User: The target is a HicB family protein from an Elusimicrobiota bacterium.

Target sequence: MTRSDLALSCVIVRQPKGFTALCLDLDVASEGLSAAKAKRMLQEAVEFYLDSAIENNLPYLRHVPKAQDPRQTSPDSVIEEFVMRVGLAVQARA

Starting antibody Fv, numbered sequentially along each chain: VH: QVQLQQPGAELVKPGASVKVSCKASGYTFNIVAMYWVKQRPGQGLEWIGRIYPWSGNTNYNQKFKGKATLTVDKSSSTAYMQLSSLTSEDSAVYYCAISTYEYSTAMHYWGQGTSVTVSS VL: DIVMTQSQKFMSTSVGDRVSVTCKASQNILDSLAWYQQKPGQSPKALIYSADDRFSGVPDRFTGSGSGTDFTLTISNVQSEDLAEYFCQQGYSIPLTFGAGTKLELK

Backbone model:
């Protein structure tokens, strides 16, 4: 099994009852009561999304449009930007 | 492992500028945000701002806009904070710090601090 | 700006005791609270994040609790090396803000 790493741009957005973690390169989001918990949930969601897309031979990059990017629409609510690194499992043909 | 190496002390004159370095090692510099914190005796800790090395984007505490300028040199894994128009109120210990992915805005690793002294 | 208040500037204790350091936020910050320890001449050391999660390597006698506006760091079985200053910090909103600190002293 061969791994490749993706570096994915992500943000944490403050919400009234928690935080949203959003992966801007995949348009995948998760929530948590703290920024750290939201990040952990996002990583699980991203890994599941990527595994599914790769297994089904689907394109997986789906950038959030600027008009919907919280860094543009709600900059005061963005508490953090971060880079998520995820490994992709690329199986050699059996 | 993770090290943030700062100069120990800087002695500067009022009205001048100083550039405090923070040399990082033991982690991937380009994907971890760098934070800067001021500590005066008896005044506690004040967040100055942060910089994202991958984009150069910054967020400043409004109190420090115009006073502090944060930059990075990715090729040397070094962050810099420049303090301008120095006054005695700028005399403090200044820390660089990082939060790795899991901890968000809670700063896990801290530099040793740079003592900036502003005197005539 | 969110004001973080540590109402006790000093607390006296003895080795082996249980002590609680409190921190109050000026508004609801959910679980977004960290605790740091600082000894004279040293940089802060991270203890707790997300109100009740310990950083790796922090002894389990340090326990964080609370949510919303009221938070507590409890040190059970106080050791002499725990005599230090303790700061809370909110991570809910920028600017990130710290409490003024609580110094733990020997009786």
């Amino acid at each position: 099994m061969t791994r490749s790493d993706l570096a994915l741009s992500c943000v944490i957005v403050r919400q009234p009852k928690g935080f949203t973690a959003l992966c801007l390169d995949l348009d995948v989001a998760s929530e948590g009561l703290s920024a750290a918990k939201a990040k952990r949930m996002l990583q699980e969601a991203v890994e599941f999304y990527l595994d599914s897309a790769i297994e089904n031979n689907l394109p997986y990059l789906r950038h959030v449009p600027k008009a919907q990017d919280p860094r543009q629409t709600s900059p005061d609510s963005v508490i953090e930007e971060f880079v998520m690194r995820v490994g992709l499992a690329v199986q050699a043909r059996a | 492992q993770v090290q943030l190496q700062q100069p120990g002390a800087e002695l500067v004159k009022p009205g001048a500028s100083v550039k405090v370095s923070c040399k990082a090692s033991g982690y991937t510099f380009n994907i971890v945000a760098m934070y800067w914190v001021k500590q005066r005796p008896g005044q506690g800790l004040e967040w100055i701002g942060r910089i994202y090395p991958w984009s150069g984007n910054t967020n400043y505490n409004q109190k420090f806009k115009g006073k502090a300028t944060l930059t990075v040199d990715k090729s040397s894994s070094t962050a810099y904070m420049q303090l301008s128009s120095l006054t005695s109120e700028d005399s403090a210990v200044y820390y660089c710090a990082i939060s790795t992915y899991e901890y968000s805005t809670a700063m896990h690793y801290w530099g040793q601090g740079t003592s900036v002294t502003v005197s005539s | 700006d969110i004001v973080m208040t540590q109402s006790q500037k000093f607390m006296s204790t003895s080795v082996g005791d249980r002590v609680s350091v409190t921190c109050k936020a000026s508004q609801n910050i959910l679980d977004s609270l960290a605790w740091y320890q600082q000894k004279p001449g040293q940089s802060p050391k991270a203890l707790i994040y997300s109100a009740d999660d310990r950083f790796s390597g922090v002894p389990d006698r340090f326990t964080g609790s609370g949510s919303g506006t009221d938070f507590t760091l409890t040190i059970s079985n106080v050791q002499s090396e725990d005599l230090a200053e303790y700061f809370c910090q909110q991570g809910y909103s920028i600017p990130l803000t710290f409490g003024a600190g609580t110094k733990l002293e020997l009786k």

Model: Every structure and binding outcome here is a computational prediction, not a measurement.

User: What is your best estimate of how VH T105V affects binding?

Model: It weakens greatly, by this estimate. VH Thr105, in CDR-H3, only grazes the target's Ile79 and Glu80. Valine swaps its hydroxyl for a methyl, and the mutant has no reliable pose. Such faint contacts don't explain so large a loss.

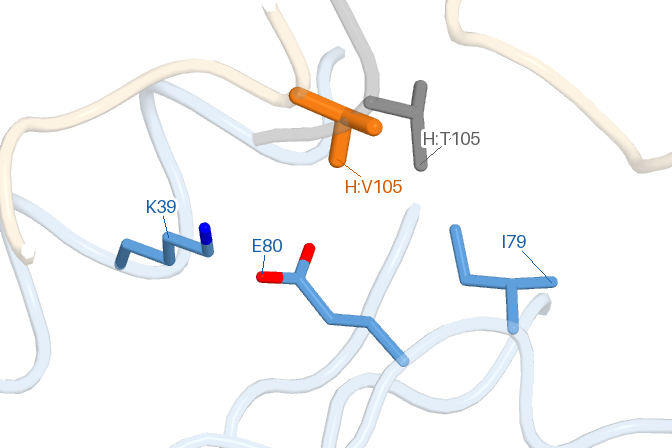
VH T105V near target Lys39, Ile79 and Glu80, with the old side chain gray, the new one orange and the target blue. The close-ups each come from a single predicted structure, whose polar contacts are dashed; the discussion ignores those that don't recur across predictions.

User: True or false: VH I31W+T105D with VL Y92F changes binding very little.

Model: False; predicted binding deteriorates. VH Trp31 keeps the packing on target Val83 and Arg85 and adds Ala7, while VL Phe92 still lies against Arg14 and Phe19. VH Asp105 puts a negative charge beside target Glu80. That repulsion may outweigh a new salt bridge from VL Asp53 to Arg40, though no replacement is isolated.

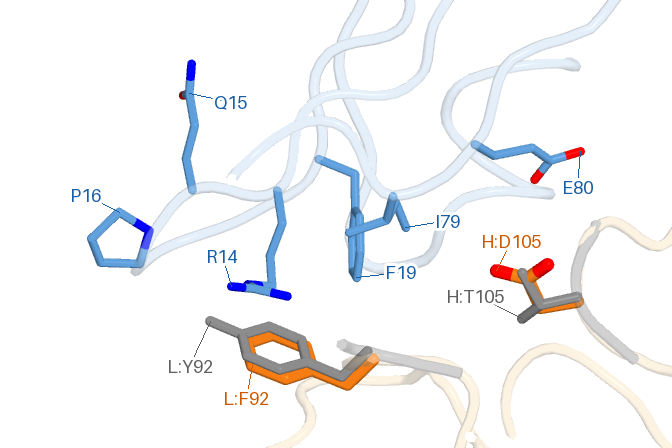
VL Y92F and VH T105D with target Arg14, Phe19, Ile79 and Glu80.

User: What is the expected affinity change for VH Y101L?

Model: A large decrease. VH Tyr101, in CDR-H3, packs against target Lys39, Gln43, Phe82 and Met84, and its side chain hydrogen-bonds to Gln43 and the Lys39 backbone. Leucine keeps only the Phe82 packing and its own backbone bond to Lys39, and VL Ser93 loses its bond to Arg14. Leucine seems too small to span this helix and strand.

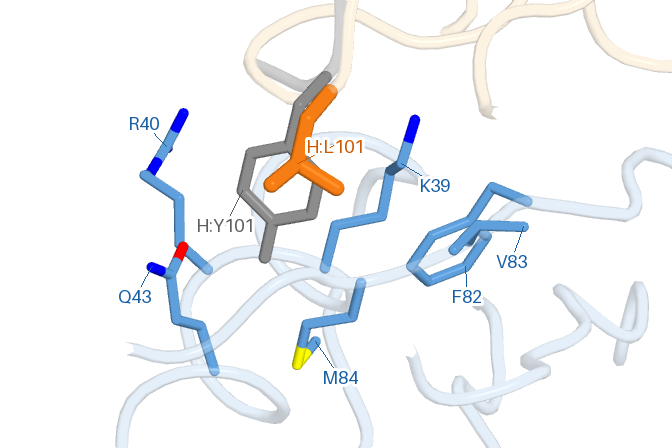
VH Y101L with target Lys39, Gln43, Phe82 and Met84.

User: How would binding shift with VH I31V+W54F and VL L33V?

Model: It would likely weaken sharply, with no dependable pose predicted. In the parent, VH Ile31 and Trp54 cover the target strand from Glu81 to Arg85, while VL Leu33 makes no stable contact. Shrinking both VH side chains may leave too little surface against that strand.

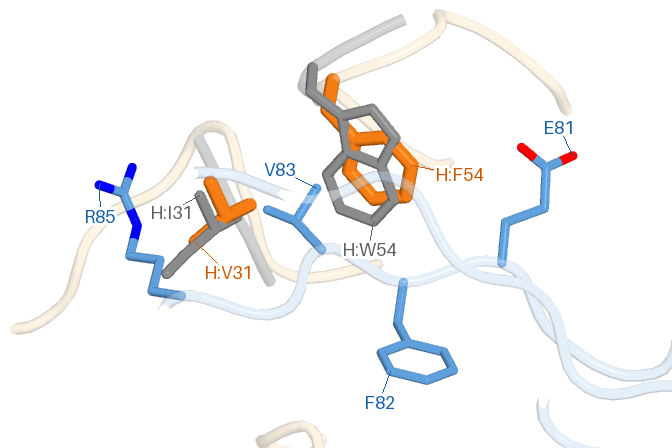
VH W54F and I31V with target Glu81, Phe82, Val83 and Arg85.

User: Assume VH Y52R+Y101H and VL I94M are introduced. Is binding predicted to drop?

Model: Yes, steeply, and the pose becomes uncertain. The parent's VH Tyr52 rests on target Glu81 and hydrogen-bonds to its backbone, and VL Ile94 sits against Ile79. Histidine at VH 101 is smaller and more polar than tyrosine, but any of the replacements could be responsible.

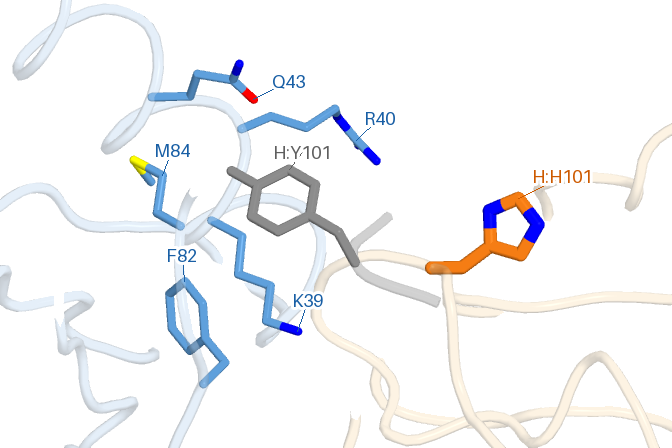
VH Y101H, overlaid on the parent's pose, with target Lys39, Gln43, Phe82 and Met84.

User: Does VH S104E with VL L30K+S93A make a better or a worse binder?

Model: A much worse one, as modelled, with no settled pose. In the parent, VH Ser104 fits against target Ala35 and Ala36 and hydrogen-bonds to Glu80, VL Leu30 packs on Lys17, Gly18 and Phe19, and VL Ser93 bonds to Arg14. The mutant could bring like charges near both Glu80 and Lys17, and it removes the hydroxyl that bonds to Arg14.

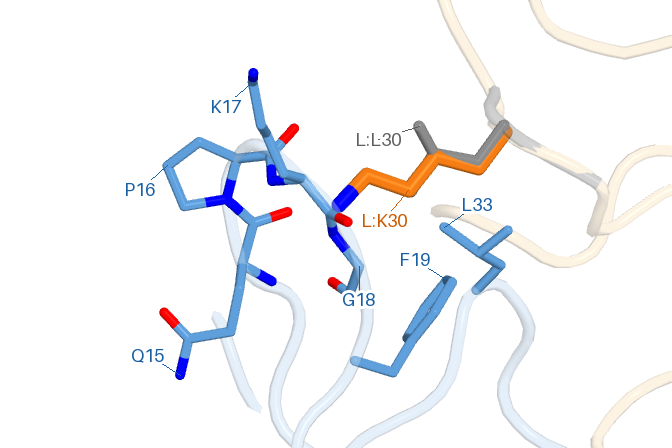
VL L30K, overlaid on the parent's pose, with target Lys17, Gly18 and Phe19.

User: Would you estimate that VH Y101F strengthens, weakens or preserves binding?

Model: It strengthens, by this estimate, and this mutant becomes the parent. Phenylalanine gives up the hydroxyl's hydrogen bonds but keeps the packing on target Lys39, Gln43, Phe82 and Met84, plus the backbone bond to Lys39. VL Asp53 also gains a salt bridge to Arg40. The ring seems to be what matters; the hydroxyl's bonds may not repay the cost of shedding water.

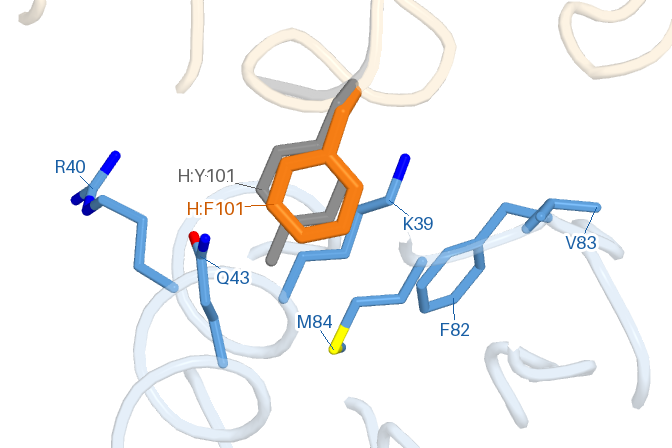
VH Y101F with target Lys39, Gln43, Phe82 and Met84.

User: True or false: VL D53Y leaves binding much as in the parent.

Model: False; computed binding falls greatly. Tyrosine cannot make the salt bridge from CDR-L2 to target Arg40. The antibody adopts a different pose, with VL Tyr53 against Pro59 and hydrogen-bonded to the Leu61 backbone. The lost charge pair may help hold the original orientation.

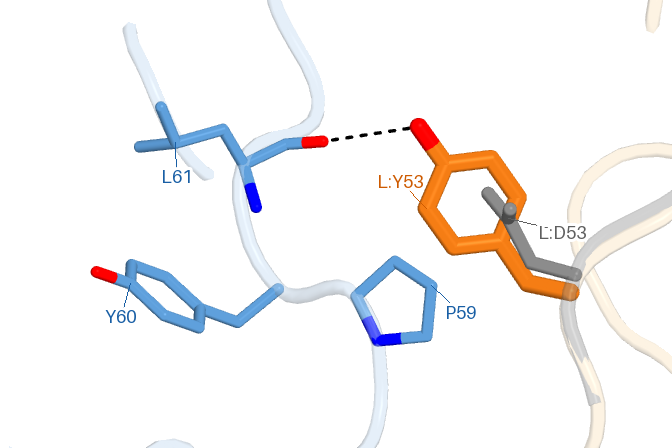
VL D53Y, with the parent overlaid on the new pose, near target Pro59, Tyr60 and Leu61.

User: What affinity change is expected for VH E102T with VL Y49E+G91Y?

Model: A large decrease, and no trustworthy pose emerges. In the parent, framework residue VL Tyr49 covers target Ala36, which VH Glu102 just brushes, and VL Gly91 lightly touches Phe19 and Ile79. Losing the aromatic cover could hurt, as could forcing a ring into glycine's space.

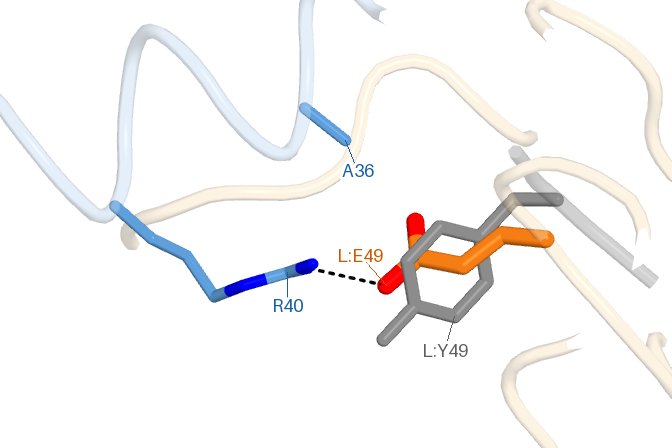
VL Y49E with target Ala36 and Arg40.

User: How would binding shift with VH G56D+F101Y and VL I94L?

Model: It would likely weaken, in the prediction. VH 56 has no lasting contact either way, and VL Leu94 packs on target Ile79 as isoleucine does. VH Tyr101 restores the hydrogen bond to Gln43 without rescuing the mutant, which fits the earlier preference for phenylalanine.

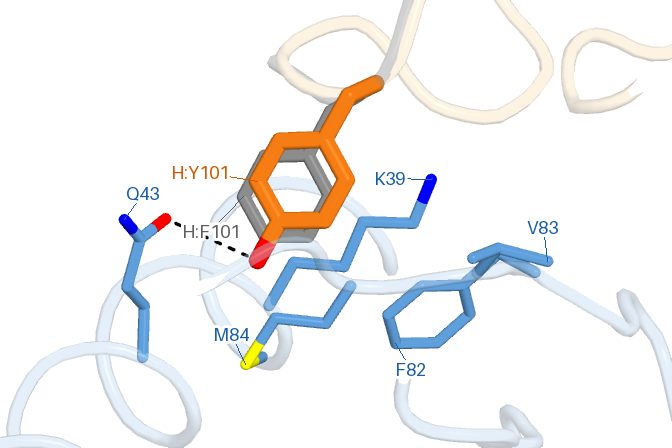
VH F101Y with target Lys39, Gln43, Phe82 and Met84.

User: Assume VH N57R and VL D53E+Y92A are introduced. Is binding predicted to drop?

Model: No, it is predicted to rise, and all three carry forward. VH Asn57, in CDR-H2, hardly reaches target Glu81, whereas arginine packs against it and forms a salt bridge, despite nearing positively charged Arg71. VL Glu53 preserves the Arg40 bridge. VL Ala92 keeps the Phe19 contact but loses tyrosine's packing on Arg14 and bond to the Gln15 backbone, while the VL Asn28 backbone gains a bond to Arg14. The new charge pair plausibly helps, but its share is unknown.

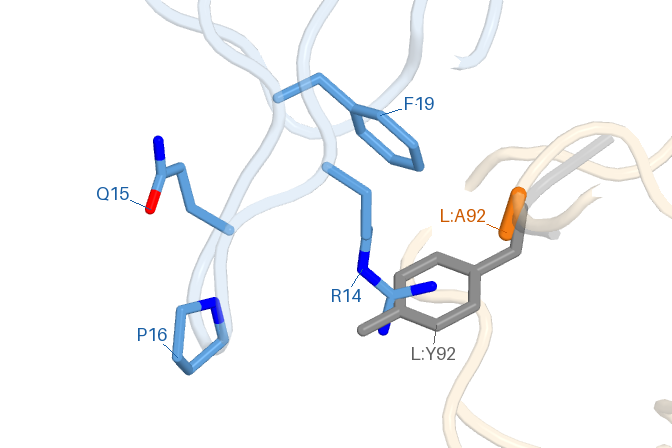
VL Y92A with target Arg14, Gln15, Pro16 and Phe19.

User: Does VH Y35D+T105V with VL L30F make a better or a worse binder?

Model: A better one, as modelled, and it becomes the parent. VL Phe30, in CDR-L1, keeps leucine's contacts with target Lys17, Gly18 and Phe19 and extends to Arg14 and Leu33. VL Ile94 regains its packing on Ile79. VH 35 has no consistent target contact, and VH Val105 lies against Glu80 as threonine does in the previous parent. The broader ring is a plausible contributor, though not isolated. T105V fares badly alone in the starting design, so its effect may depend on context.

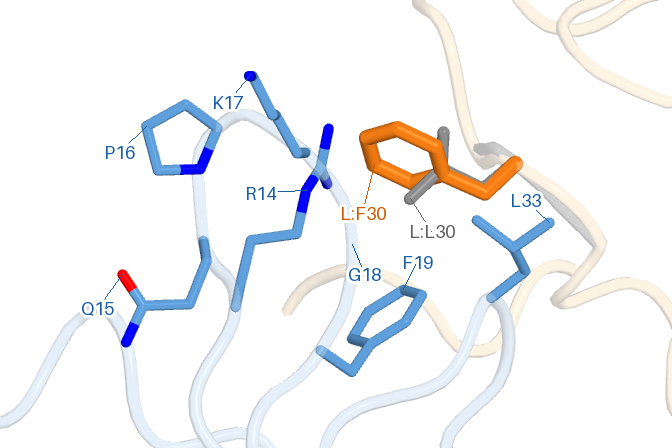
VL L30F with target Arg14, Lys17, Gly18, Phe19 and Leu33.

User: What is your estimate for VH F101Y with VL F30L+A92Y?

Model: Binding weakens, by this estimate. These reversions restore hydrogen bonds from VH Tyr101 to target Gln43 and from VL Tyr92 to the Gln15 backbone. However, VL Leu30 falls short of Arg14, the backbones of VL 28 and 92 lose their bonds to it, and VH Ser104 loses contact with Lys39. A ring at VL 30 with a small residue at VL 92 may suit Arg14 better than the reverse.

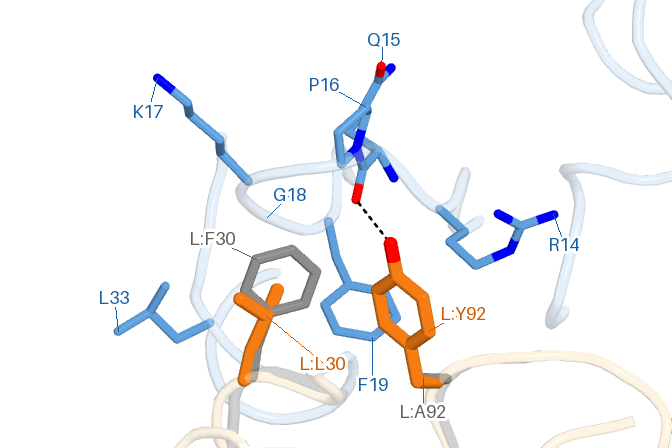
VL F30L and A92Y with target Arg14, Gln15, Phe19 and Leu33.

User: True or false: VL S50Q changes binding very little.

Model: False; modelled binding deteriorates. VL Ser50, in CDR-L2, hydrogen-bonds to target Ser34 and packs on Lys37. Glutamine keeps both and adds bonds to Arg40 and the Lys37 backbone, but VL Glu53 loses its Arg40 salt bridge and VL Ser32 its Ser34 contact. The longer side chain apparently displaces more valuable interactions.

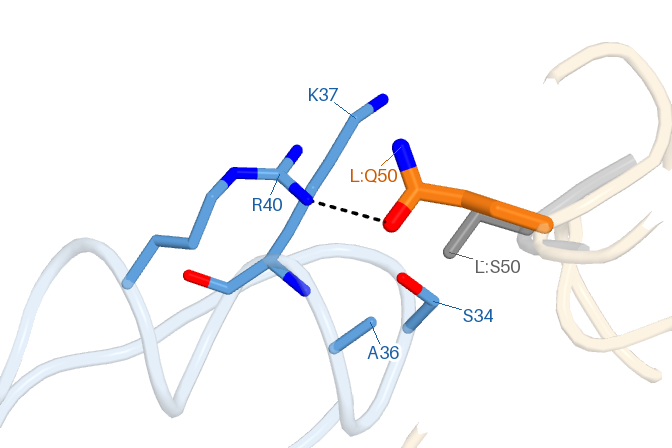
VL S50Q with target Ser34, Ala36, Lys37 and Arg40.

User: What is the expected affinity change for VH S104E alone?

Model: A decrease. Serine nestles against target Ala35, Ala36 and Lys39 and hydrogen-bonds to Glu80. Glutamate loses that bond and only skims those residues, probably being too long and carrying the same charge as Glu80.

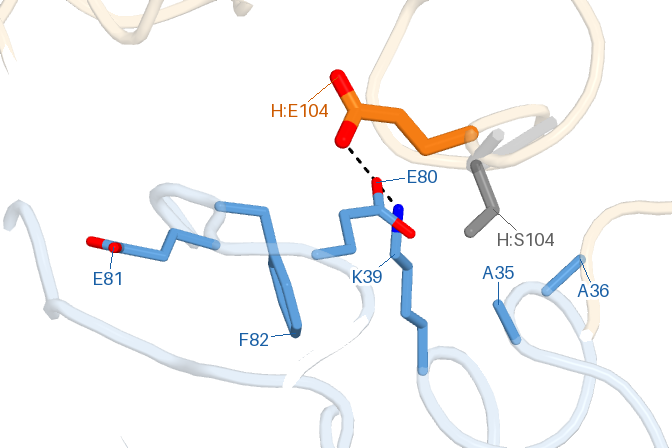
VH S104E with target Ala35, Ala36, Lys39 and Glu80.

User: How would binding shift with VH S104E+V105N and VL I94L?

Model: It is again predicted to weaken. VH Glu104 and Asn105 hydrogen-bond to the backbones of target Ala35 and Ile79, respectively, and VL Leu94 keeps the Ile79 packing. But the serine's bond to Glu80 is gone, as are the bonds from VH Arg50 and Tyr52 to the Ile79 and Glu81 backbones. The new bonds seem a poor exchange for that hold on the strand.

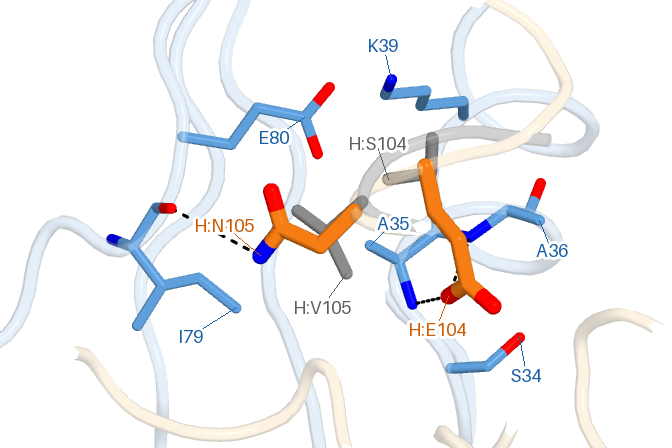
VH S104E and V105N with target Ala35, Ala36, Ile79 and Glu80.

User: Which design is best overall?

Model: The mutant carrying VH Y35D+N57R+Y101F+T105V and VL L30F+D53E+Y92A. It is predicted to bind far better than the starting design, with a confidently modelled interface.

Its sequence: VH: QVQLQQPGAELVKPGASVKVSCKASGYTFNIVAMDWVKQRPGQGLEWIGRIYPWSGRTNYNQKFKGKATLTVDKSSSTAYMQLSSLTSEDSAVYYCAISTFEYSVAMHYWGQGTSVTVSS VL: DIVMTQSQKFMSTSVGDRVSVTCKASQNIFDSLAWYQQKPGQSPKALIYSADERFSGVPDRFTGSGSGTDFTLTISNVQSEDLAEYFCQQGASIPLTFGAGTKLELK

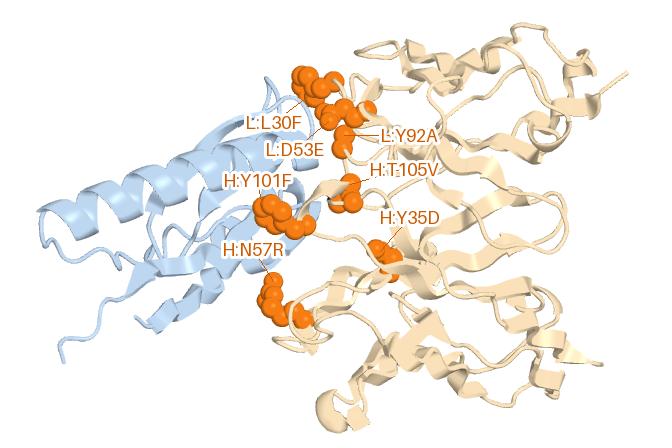
The final complex, with the target pale blue, the binder pale orange and side chains that differ from the start as orange spheres.

User: What does this target want from a binder?

Model: The predictions favor phenylalanine at VH 101, spanning target Lys39, Gln43, Phe82 and Met84; tyrosine does less well and leucine poorly. They favor serines at VH 104 and VL 50, and an acid at VL 53 facing Arg40. The best design holds the target strand from Ile79 to Arg85 through hydrophobic VH Ile31, VH Trp54 and VL Ile94, and hydrogen-bonding VH Arg50 and Tyr52. It also keeps VL Tyr49 over Ala36 and VL Asp31 paired with Lys37. Arginine at VH 57 for Glu81, and VL Phe30 with Ala92 around Arg14 and Phe19, are favored only as parts of combinations.

The predictions argue against acids near target Glu80, longer side chains at the two serine positions, and extra hydrogen bonds that come at the expense of existing packing or salt bridges.